# Sequence changes at the interface between a minibinder and RuvC

The target is the crossover junction endodeoxyribonuclease RuvC from Chloroflexota: MGIDPALTTTGYAVVTADSRGSVSLLEGGLIRTKSSDSLEQRLKTINSTLSEVIEEFEPDEVAIEDLHARYRNLKTAIIMGHARGVAILAAGSADLPVHHYQPARVKNIVAGSGRADKAQMKRAVSIHLGLTTEITKDDVADAVGIAICHVQVTGAPPTN

The starting design is a minibinder of 64 residues: MSEVERLKAQNPAMAESFVKRFYKKMGGPTPEAERKLEKALEVLAKLVAKGEFIVRETQLQFLQ

Structure prediction before any mutation:
């Protein structure tokens, strides 16, 4: 399961992978919260919705995008940390392993460039999934990219 | 070929997962659950054809 956390719009993607590393999408979703709601209510919405998705799909692992190396201001970094924290808590409450990936690493593995733009990411994700129609929601595509990145990183053949 | 048939052919893992989870929430494959599932799959197929892939809301819409 891949998660792209943000306070206003959190993206998630539940994927399955076969023994050959071929990835299929089971569900993409967006968790939207209103700026007019209290911080505690917004964070509760993110945590409880992700907990419901985890309970429903029973993923083996969770992959979450790490914080960016640079933010323009501390308030943005703190808000992203809040959203990320409640997403991690949902996975931790279900006793799932959580894996963290830098944004540039996700882009490099999935799209071949750490500087890939939104269109390049949507195209690359759709190719990895073998889709005939590109994913239209940027935050869903980003969450799928995080999940694909994790599958690619862990796709080494098992040793006997 | 219908949009649902295309969904099942091009996105078999998604369709299978959707059907399984839908019946689990309905309490099993009753005639009413089957009718509701057919309608839900039609809506899902249209969303997937548009590239939206937002499945959870579609499923919740038909559990009411």
């Amino acid at each position: 399961m891949g998660i792209d956390p943000a306070l206003t719009t959190t993206g998630y993607a539940v994927v399955t992978a076969d023994s050959r590393g071929s990835v299929s999408l089971l569900e993409g979703g967006l968790i939207r919260t209103k700026s007019s709601d209290s911080l505690e209510q917004r964070l509760k919405t993110i945590n409880s919705t992700l907990s419901e998705v985890i309970e429903e799909f029973e993923p083996d692992e969770v992959a979450i995008e790490d914080l960016h190396a640079r933010y323009r201001n501390l308030k943005t970094a703190i808000i992203m940390g809040h959203a990320r924290g409640v997403a991690i808590l949902a996975a931790g409450s279900a006793d799932l392993p959580v894996h963290h990936y830098q944004p540039a690493r996700v882009k490099n593995i999935v799209a071949g460039s750490g500087r890939a733009d939104k269109a390049q990411m949507k195209r690359a994700v759709s190719i990895h999934l073998g889709l005939t129609t590109e994913i239209t929601k940027d935050d869903v595509a980003d969450a799928v990219g995080i999940a694909i990145c994790h599958v690619q990183v862990t796709g080494a053949p098992p040793t006997n | 070929m219908s949009e649902v048939e295309r969904l099942k052919a091009q996105n078999p893992a998604m369709a299978e997962s959707f059907v399984k989870r839908f019946y689990k929430k309905m309490g099993g494959p009753t005639p009413e659950a089957e009718r509701k599932l057919e309608k839900a799959l039609e809506v899902l197929a249209k969303l997937v054809a548009k590239g939206e892939f937002i499945v959870r809301e579609t499923q919740l819409q038909f559990l009411q």

The site on RuvC combines a strand running from Ser24 to Leu30, a helix bearing Glu52, Val53, Glu56 and Phe57, and a loop from Leu131 to Thr136. The binder's Phe53 and Val55 form main-chain hydrogen bonds with target Gly28, as its Gly51 does with target Thr136. Binder Met14 and Phe53 cover a hydrophobic patch of the target made of Leu25, Leu26, Leu131 and Ile135, while binder Arg21, Lys25 and Arg56 meet the target's glutamates.

All structures and outcomes are computed rather than measured, with the effect of each edit inferred from how a structure prediction rates the interface.

## 1. S17I, A49N and R56Y

The first design combines S17I, A49N and R56Y, and is predicted to bind far more weakly than the starting design, which remains the current lead. Binder Ser17 and Ala49 originally only graze RuvC, whereas Arg56 forms salt bridges with target Glu52 and Glu56. Tyrosine cannot replace that charge, but the variant has no reliable placement on the target, and no single edit can be blamed.

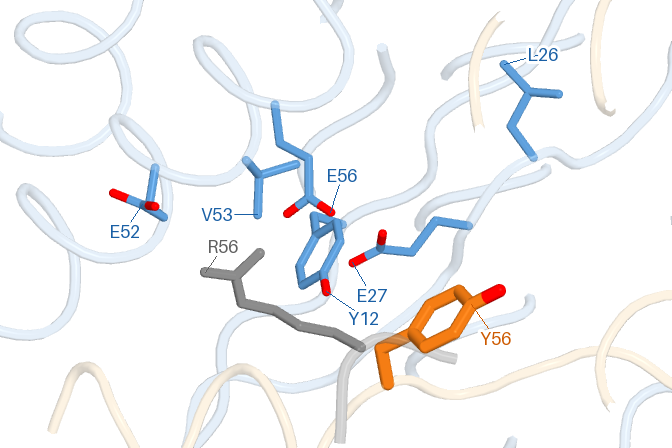
R56Y is shown with the old side chain in gray, the new one in orange, and target Tyr12, Leu26, Glu27, Glu52, Val53 and Glu56 in blue. Each close-up shows one of several predicted models, with close polar atoms joined by dashes; only those that persist from model to model count as bonds in the text.

## 2. F62Y

F62Y, in the binder's fourth helix, is expected to leave affinity about the same and is not kept. Neither ring makes lasting contact with RuvC, so the added hydroxyl has no evident partner. Binder Arg56 meanwhile trades its salt bridge with target Glu52 for one with Glu27, losing its backbone hydrogen bond to the latter.

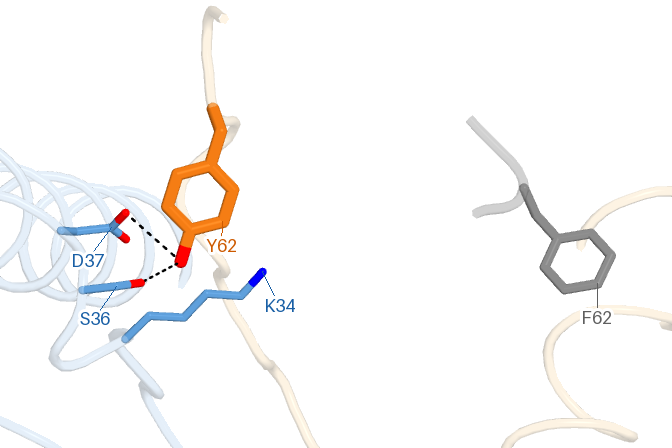
F62Y appears with target Lys34, Ser36 and Asp37, with the old binder superimposed on the new pose.

## 3. R21M, G51P and R56Q

Together, R21M, G51P and R56Q are predicted to weaken binding greatly, and the current lead stands. The binder gives up the arginines that pair with target Glu27, Glu52 and Glu56. Proline also removes an amide hydrogen and constrains the binder loop where it bonds to target Thr136. Any of these changes could matter, but the modelled complex is too uncertain to distinguish them.

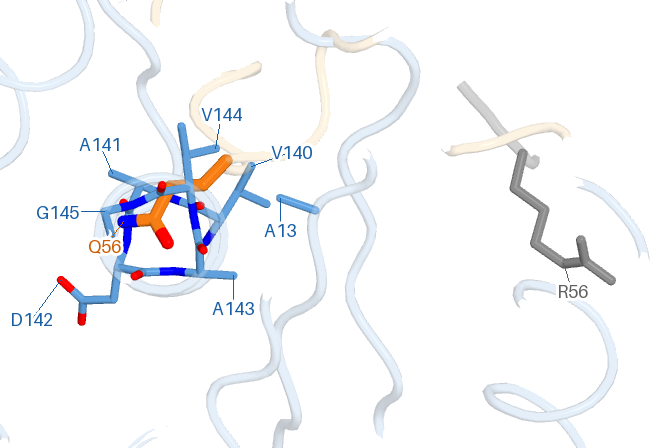
R56Q is drawn with target Ala13 and Val140 to Gly145, with the variant superimposed on the earlier design's pose.

## 4. K25T

The edit K25T, in the second helix, is expected to reduce affinity and is set aside. The binder's lysine lies against target Glu56 and forms a salt bridge with it, whereas threonine makes no persistent contact. A short, neutral side chain probably cannot span this gap. Binder Arg56 also loses its backbone hydrogen bond to target Glu27.

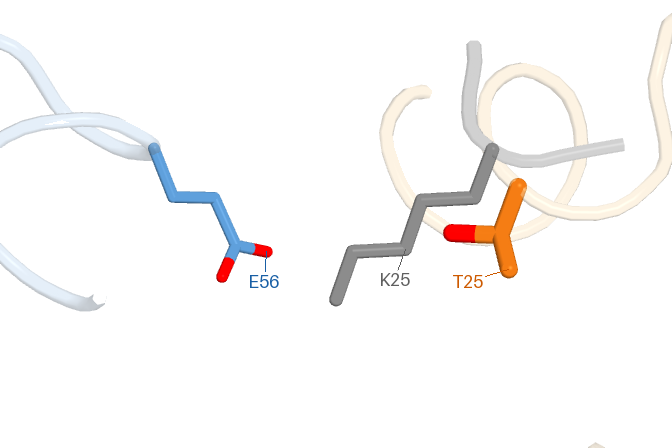
K25T is shown with target Glu56.

## 5. S17A, G51D and V55P

With S17A, G51D and V55P, predicted binding is much weaker, so none is retained. In the current lead, binder Gly51 and Val55 bond to the target's main chain at Thr136 and Gly28, respectively. Proline cannot donate a backbone hydrogen bond, and aspartate allows fewer conformations than glycine. Disturbed main-chain pairing is therefore plausible, although there is no dependable structure to confirm it.

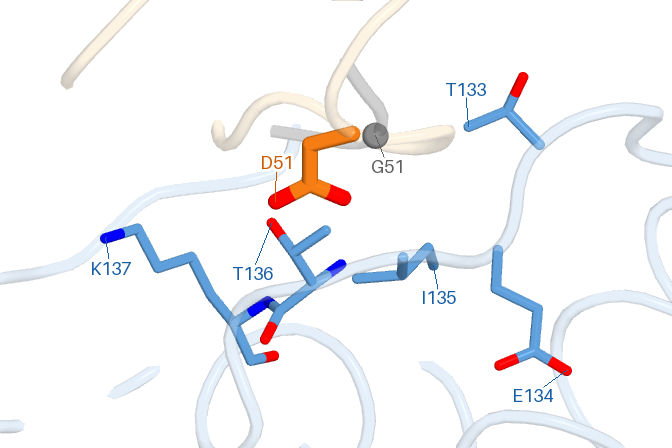
G51D appears with target Thr133 to Lys137, with the variant overlaid on the earlier design's pose.

## 6. I54D

I54D, in the loop before the fourth helix, is predicted to strengthen binding, and this design becomes the current lead. The binder's isoleucine rests against target Leu30 and Lys137. Aspartate gives up that packing and takes over from binder Val55 the main-chain bond to target Gly28. The backbones of binder Val55 and Ala49 gain hydrogen bonds to target Glu27 and Thr133, respectively. This rearrangement may outweigh the cost of placing a negative charge near target Glu27.

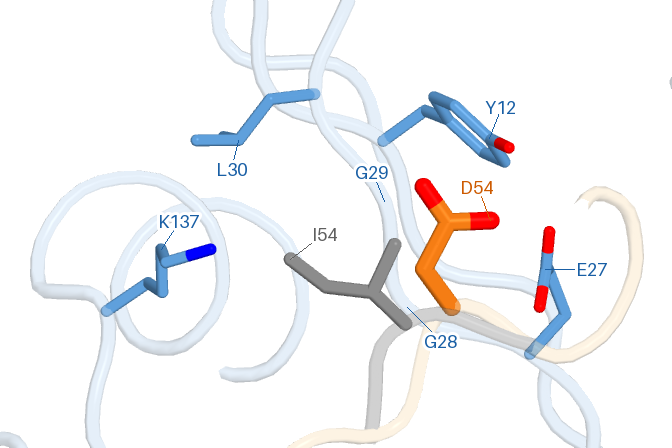
I54D is shown with target Tyr12, Glu27 to Leu30, and Lys137.

## 7. Q10E

Introducing Q10E into the first helix makes no appreciable difference to predicted affinity, and the current lead is unchanged. Glutamine and glutamate have similar reach, and each forms a hydrogen bond with target Thr132, apparently regardless of charge.

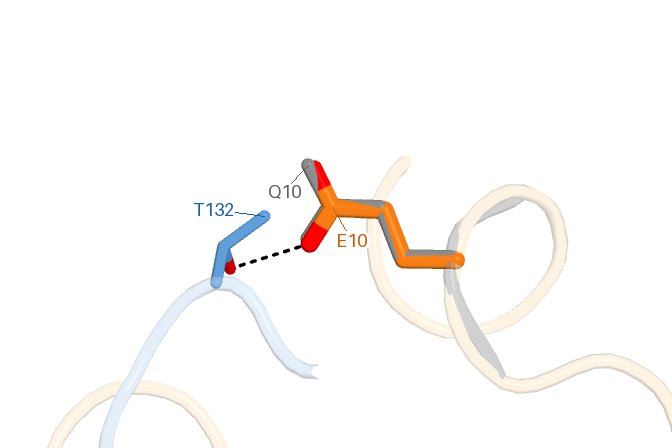
Q10E is drawn beside target Thr132.

## 8. Q10E, D54N and Q59M

The combination of Q10E, D54N and Q59M is expected to enhance affinity, and all three edits are carried forward. Binder Asn54 preserves the main-chain bond to target Gly28 while removing the negative charge near target Glu27. Binder Glu10 still bonds to target Thr132, and Met59, like the glutamine it replaces, only brushes target Glu56. Binder Lys25 loses its salt bridge to that glutamate. Relief of repulsion is a likely explanation, since Q10E alone changes little, but D54N is not tested separately.

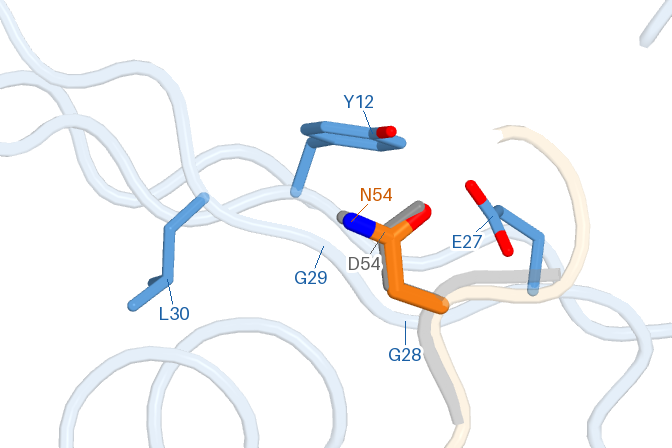
D54N appears with target Tyr12 and Glu27 to Leu30.

## 9. V48A

V48A leaves predicted binding essentially unchanged and is not adopted. Either residue at this third-helix position makes only glancing contact with target Thr133, suggesting that valine's extra bulk adds little. A new hydrogen bond from binder Asn11 to the backbone of target Leu25 brings no evident net benefit.

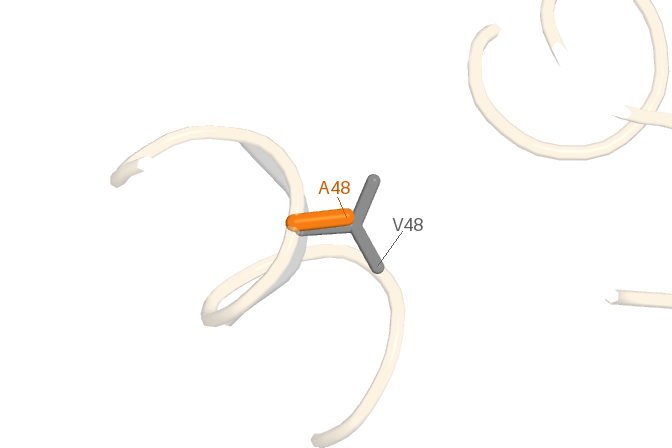
V48A is shown with no target residue near enough to draw.

## 10. R56H

The design carrying R56H is predicted to bind more weakly, so arginine stays. From the binder's fourth helix, Arg56 lies along target Glu27, Val53, Glu56 and Phe57 and forms salt bridges with Glu52 and Glu56. Histidine retains the backbone bond to target Glu27 and some packing, but it is shorter and mostly uncharged, and the lost salt bridges probably account for the decline. Elsewhere, binder Ala49 loses its bond to target Thr133, while binder Lys50 gains one to target Thr136.

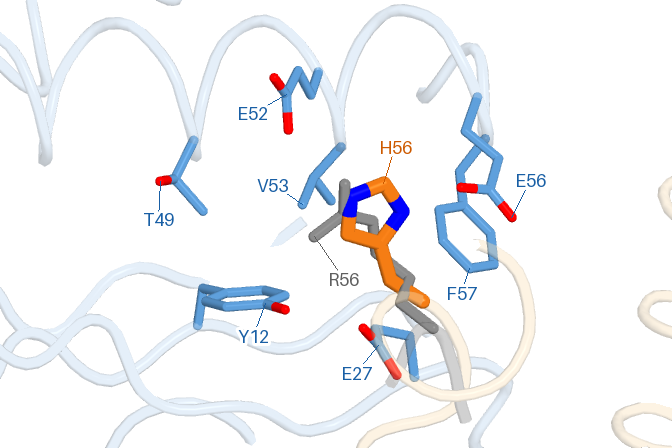
R56H is drawn among target Tyr12, Glu27, Thr49, Glu52, Val53, Glu56 and Phe57.

## 11. M14I

No real change in affinity is expected from M14I, and methionine is retained. Both side chains reach from the binder's second helix to target Leu25 and Leu26, so this patch seems to accept either hydrophobic shape. Binder Val55 ceases to lie against target Glu27, without apparent cost.

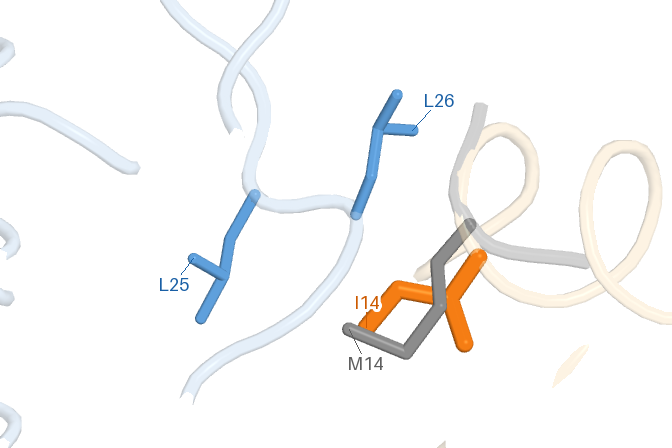
M14I is shown beside target Leu25 and Leu26.

## 12. P29R

P29R is predicted neither to strengthen nor to weaken binding, and is not kept. Neither residue in this binder loop engages RuvC consistently. Although the site is acidic, extra positive charge seems to offer little when it has no partner.

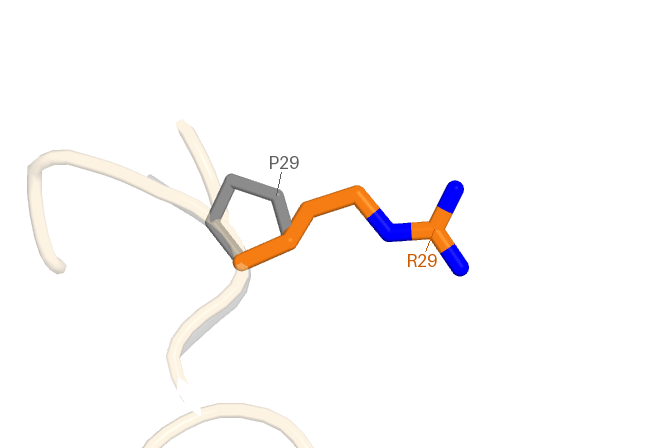
P29R appears without target residues, as none is close enough.

## 13. S17F, G51Q and E52H

Applied together, S17F, G51Q and E52H are expected to reduce affinity sharply, leaving the current lead in place. Binder Phe17 settles against target Leu26 and Phe57, and binder His52 bonds to target Lys137. Binder Gln51 forms hydrogen bonds with the backbone of target Glu134 and Thr136, but glycine's main-chain pairing disappears.

Established contacts also go: binder Arg21 leaves target Phe57, binder Phe53 leaves target Leu131, and binder Ala49 releases target Thr133. The larger residues may shift the binder in a way that new salt bridges from its Arg21 and Lys25 cannot offset, although their separate contributions are unknown.

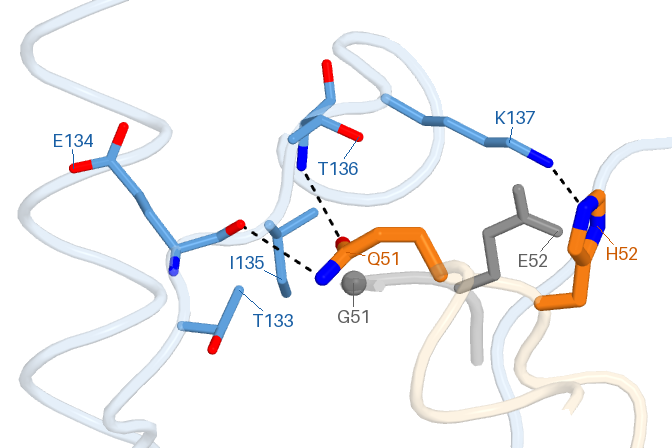
G51Q and E52H are shown with target Thr133 to Lys137.

## 14. E10R

Reversing a charge through E10R leaves expected affinity much as it is, and glutamate stays. The binder's arginine rests against target Thr132 instead of forming a hydrogen bond with it. Taken with Q10E, this suggests that neither the charge nor that bond matters much here.

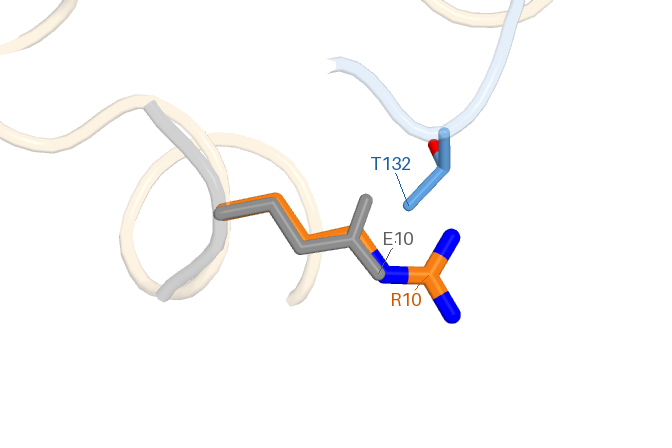
E10R is drawn beside target Thr132.

## 15. V55I

V55I, at the start of the fourth helix, is predicted to weaken binding and is discarded. Like valine, isoleucine lies against target Glu27 and bonds to it through the backbone, but binder Met14 loses contact with target Leu26. The extra carbon may displace the binder, though the local contacts do not explain the result.

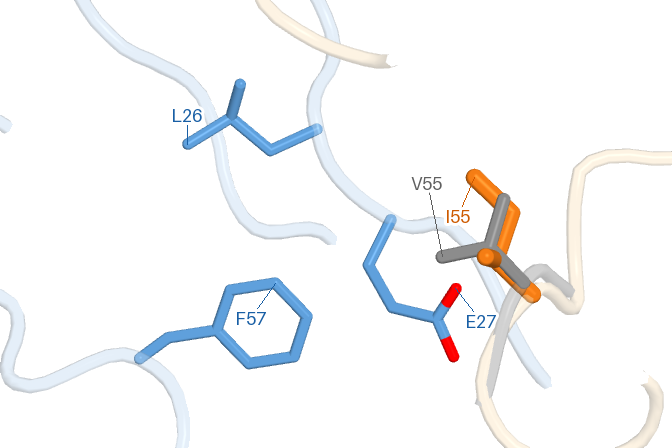
V55I appears with target Leu26, Glu27 and Phe57.

## 16. V55T

At the same position, V55T is expected to enhance affinity, making this design the current lead. Threonine resembles valine in size and branching but has a hydroxyl in place of one methyl group. It keeps the backbone bond to target Glu27 and replaces nonpolar contact with a side-chain hydrogen bond. Comparison with valine and isoleucine suggests that this carboxylate prefers a compact donor to a hydrocarbon neighbour.

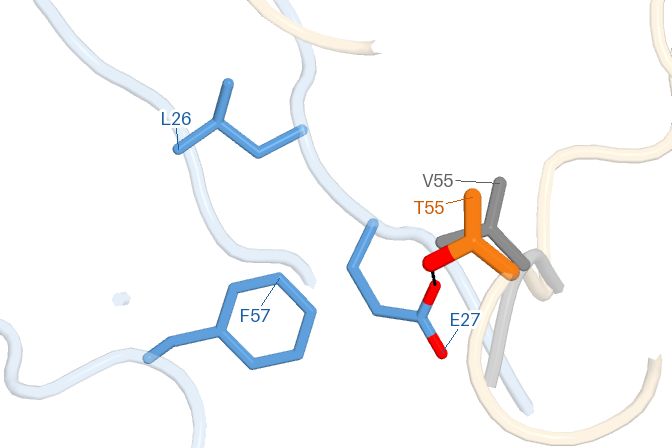
V55T appears with target Leu26, Glu27 and Phe57.

## 17. N11L

N11L, in the loop between the binder's first two helices, is predicted to weaken binding substantially and is not retained. Asparagine scarcely reaches target Leu131, whereas leucine sits against it, and binder Lys25 loses contact with target Glu56. These differences hardly explain so large an effect. Asparagine may support a loop conformation that leucine disfavours.

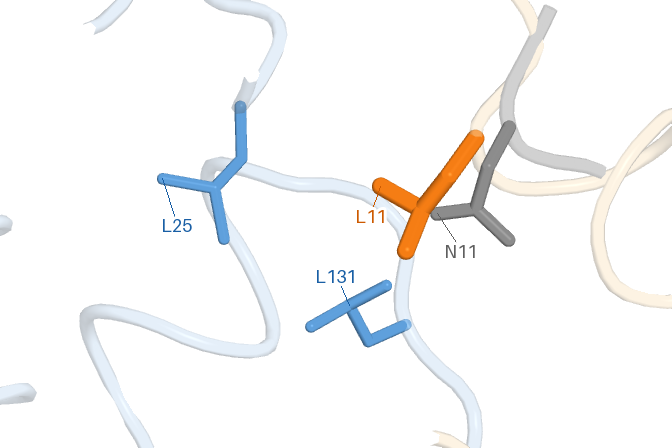
N11L is shown with target Leu25 and Leu131.

## 18. S17L, K25Y and T55Y

For S17L, K25Y and T55Y together, expected affinity falls far below that of the current lead, and the edits are dropped. Binder Leu17 contacts target Leu26 and Phe57, and binder Tyr25 forms a hydrogen bond with target Glu56. Binder Tyr55 lies against target Glu27 and Phe57 but lacks threonine's side-chain bond. Meanwhile, binder Met14 loses its packing with target Leu25, as does binder Arg21 with target Glu56 and Phe57. Added bulk may crowd out these contacts, though no edit is isolated.

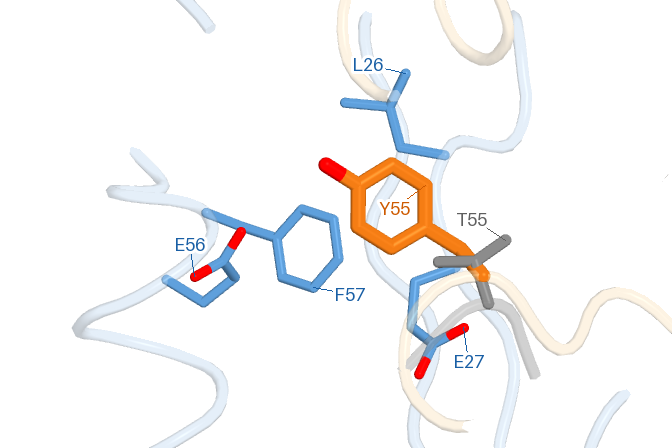
T55Y is drawn with target Leu26, Glu27, Glu56 and Phe57.

## The final design and the preferences of the site

Design 16 is the best overall and is predicted to bind far more strongly than the starting design. It carries Q10E, I54N (by way of aspartate), V55T and Q59M.

Its sequence is: MSEVERLKAENPAMAESFVKRFYKKMGGPTPEAERKLEKALEVLAKLVAKGEFNTRETMLQFLQ

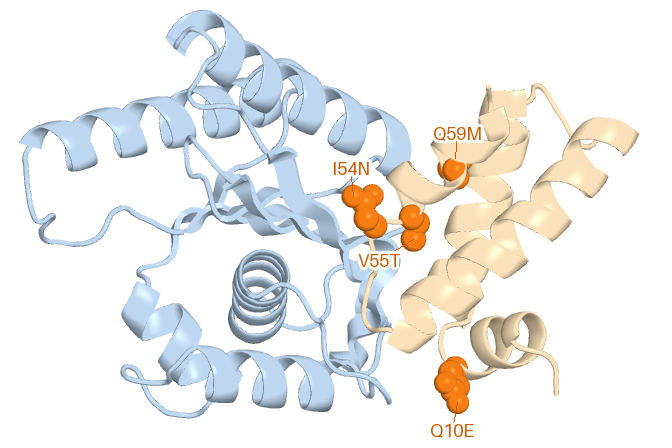
The final complex is shown with the target in pale blue, the binder in pale orange, and side chains that differ from the start as orange spheres.

The predictions favour a binder that pairs its main chain with the target, through Gly51 at target Thr136 and through Phe53 and Asn54 at target Gly28. Near target Glu27, they favour a neutral polar residue at binder position 54 and a small hydrogen bond donor at 55. The target's acidic helix is best matched by long, positive side chains, as single edits of binder Lys25 and Arg56 indicate. Binder Arg21 appears to play a similar part, but is never changed alone. The hydrophobic patch is covered by binder Phe53, which is never varied, and by either methionine or isoleucine at position 14.

Binder positions 10, 29, 48 and 62 tolerate the edits tried, with little predicted gain. The predictions argue against leucine at 11, isoleucine at 55, and shorter, neutral residues at 25 and 56. With less certainty, because the edits occur only in combination, they also discourage replacing Gly51, placing proline in the paired segment, and adding bulk at 17, even when the larger residue makes new contacts.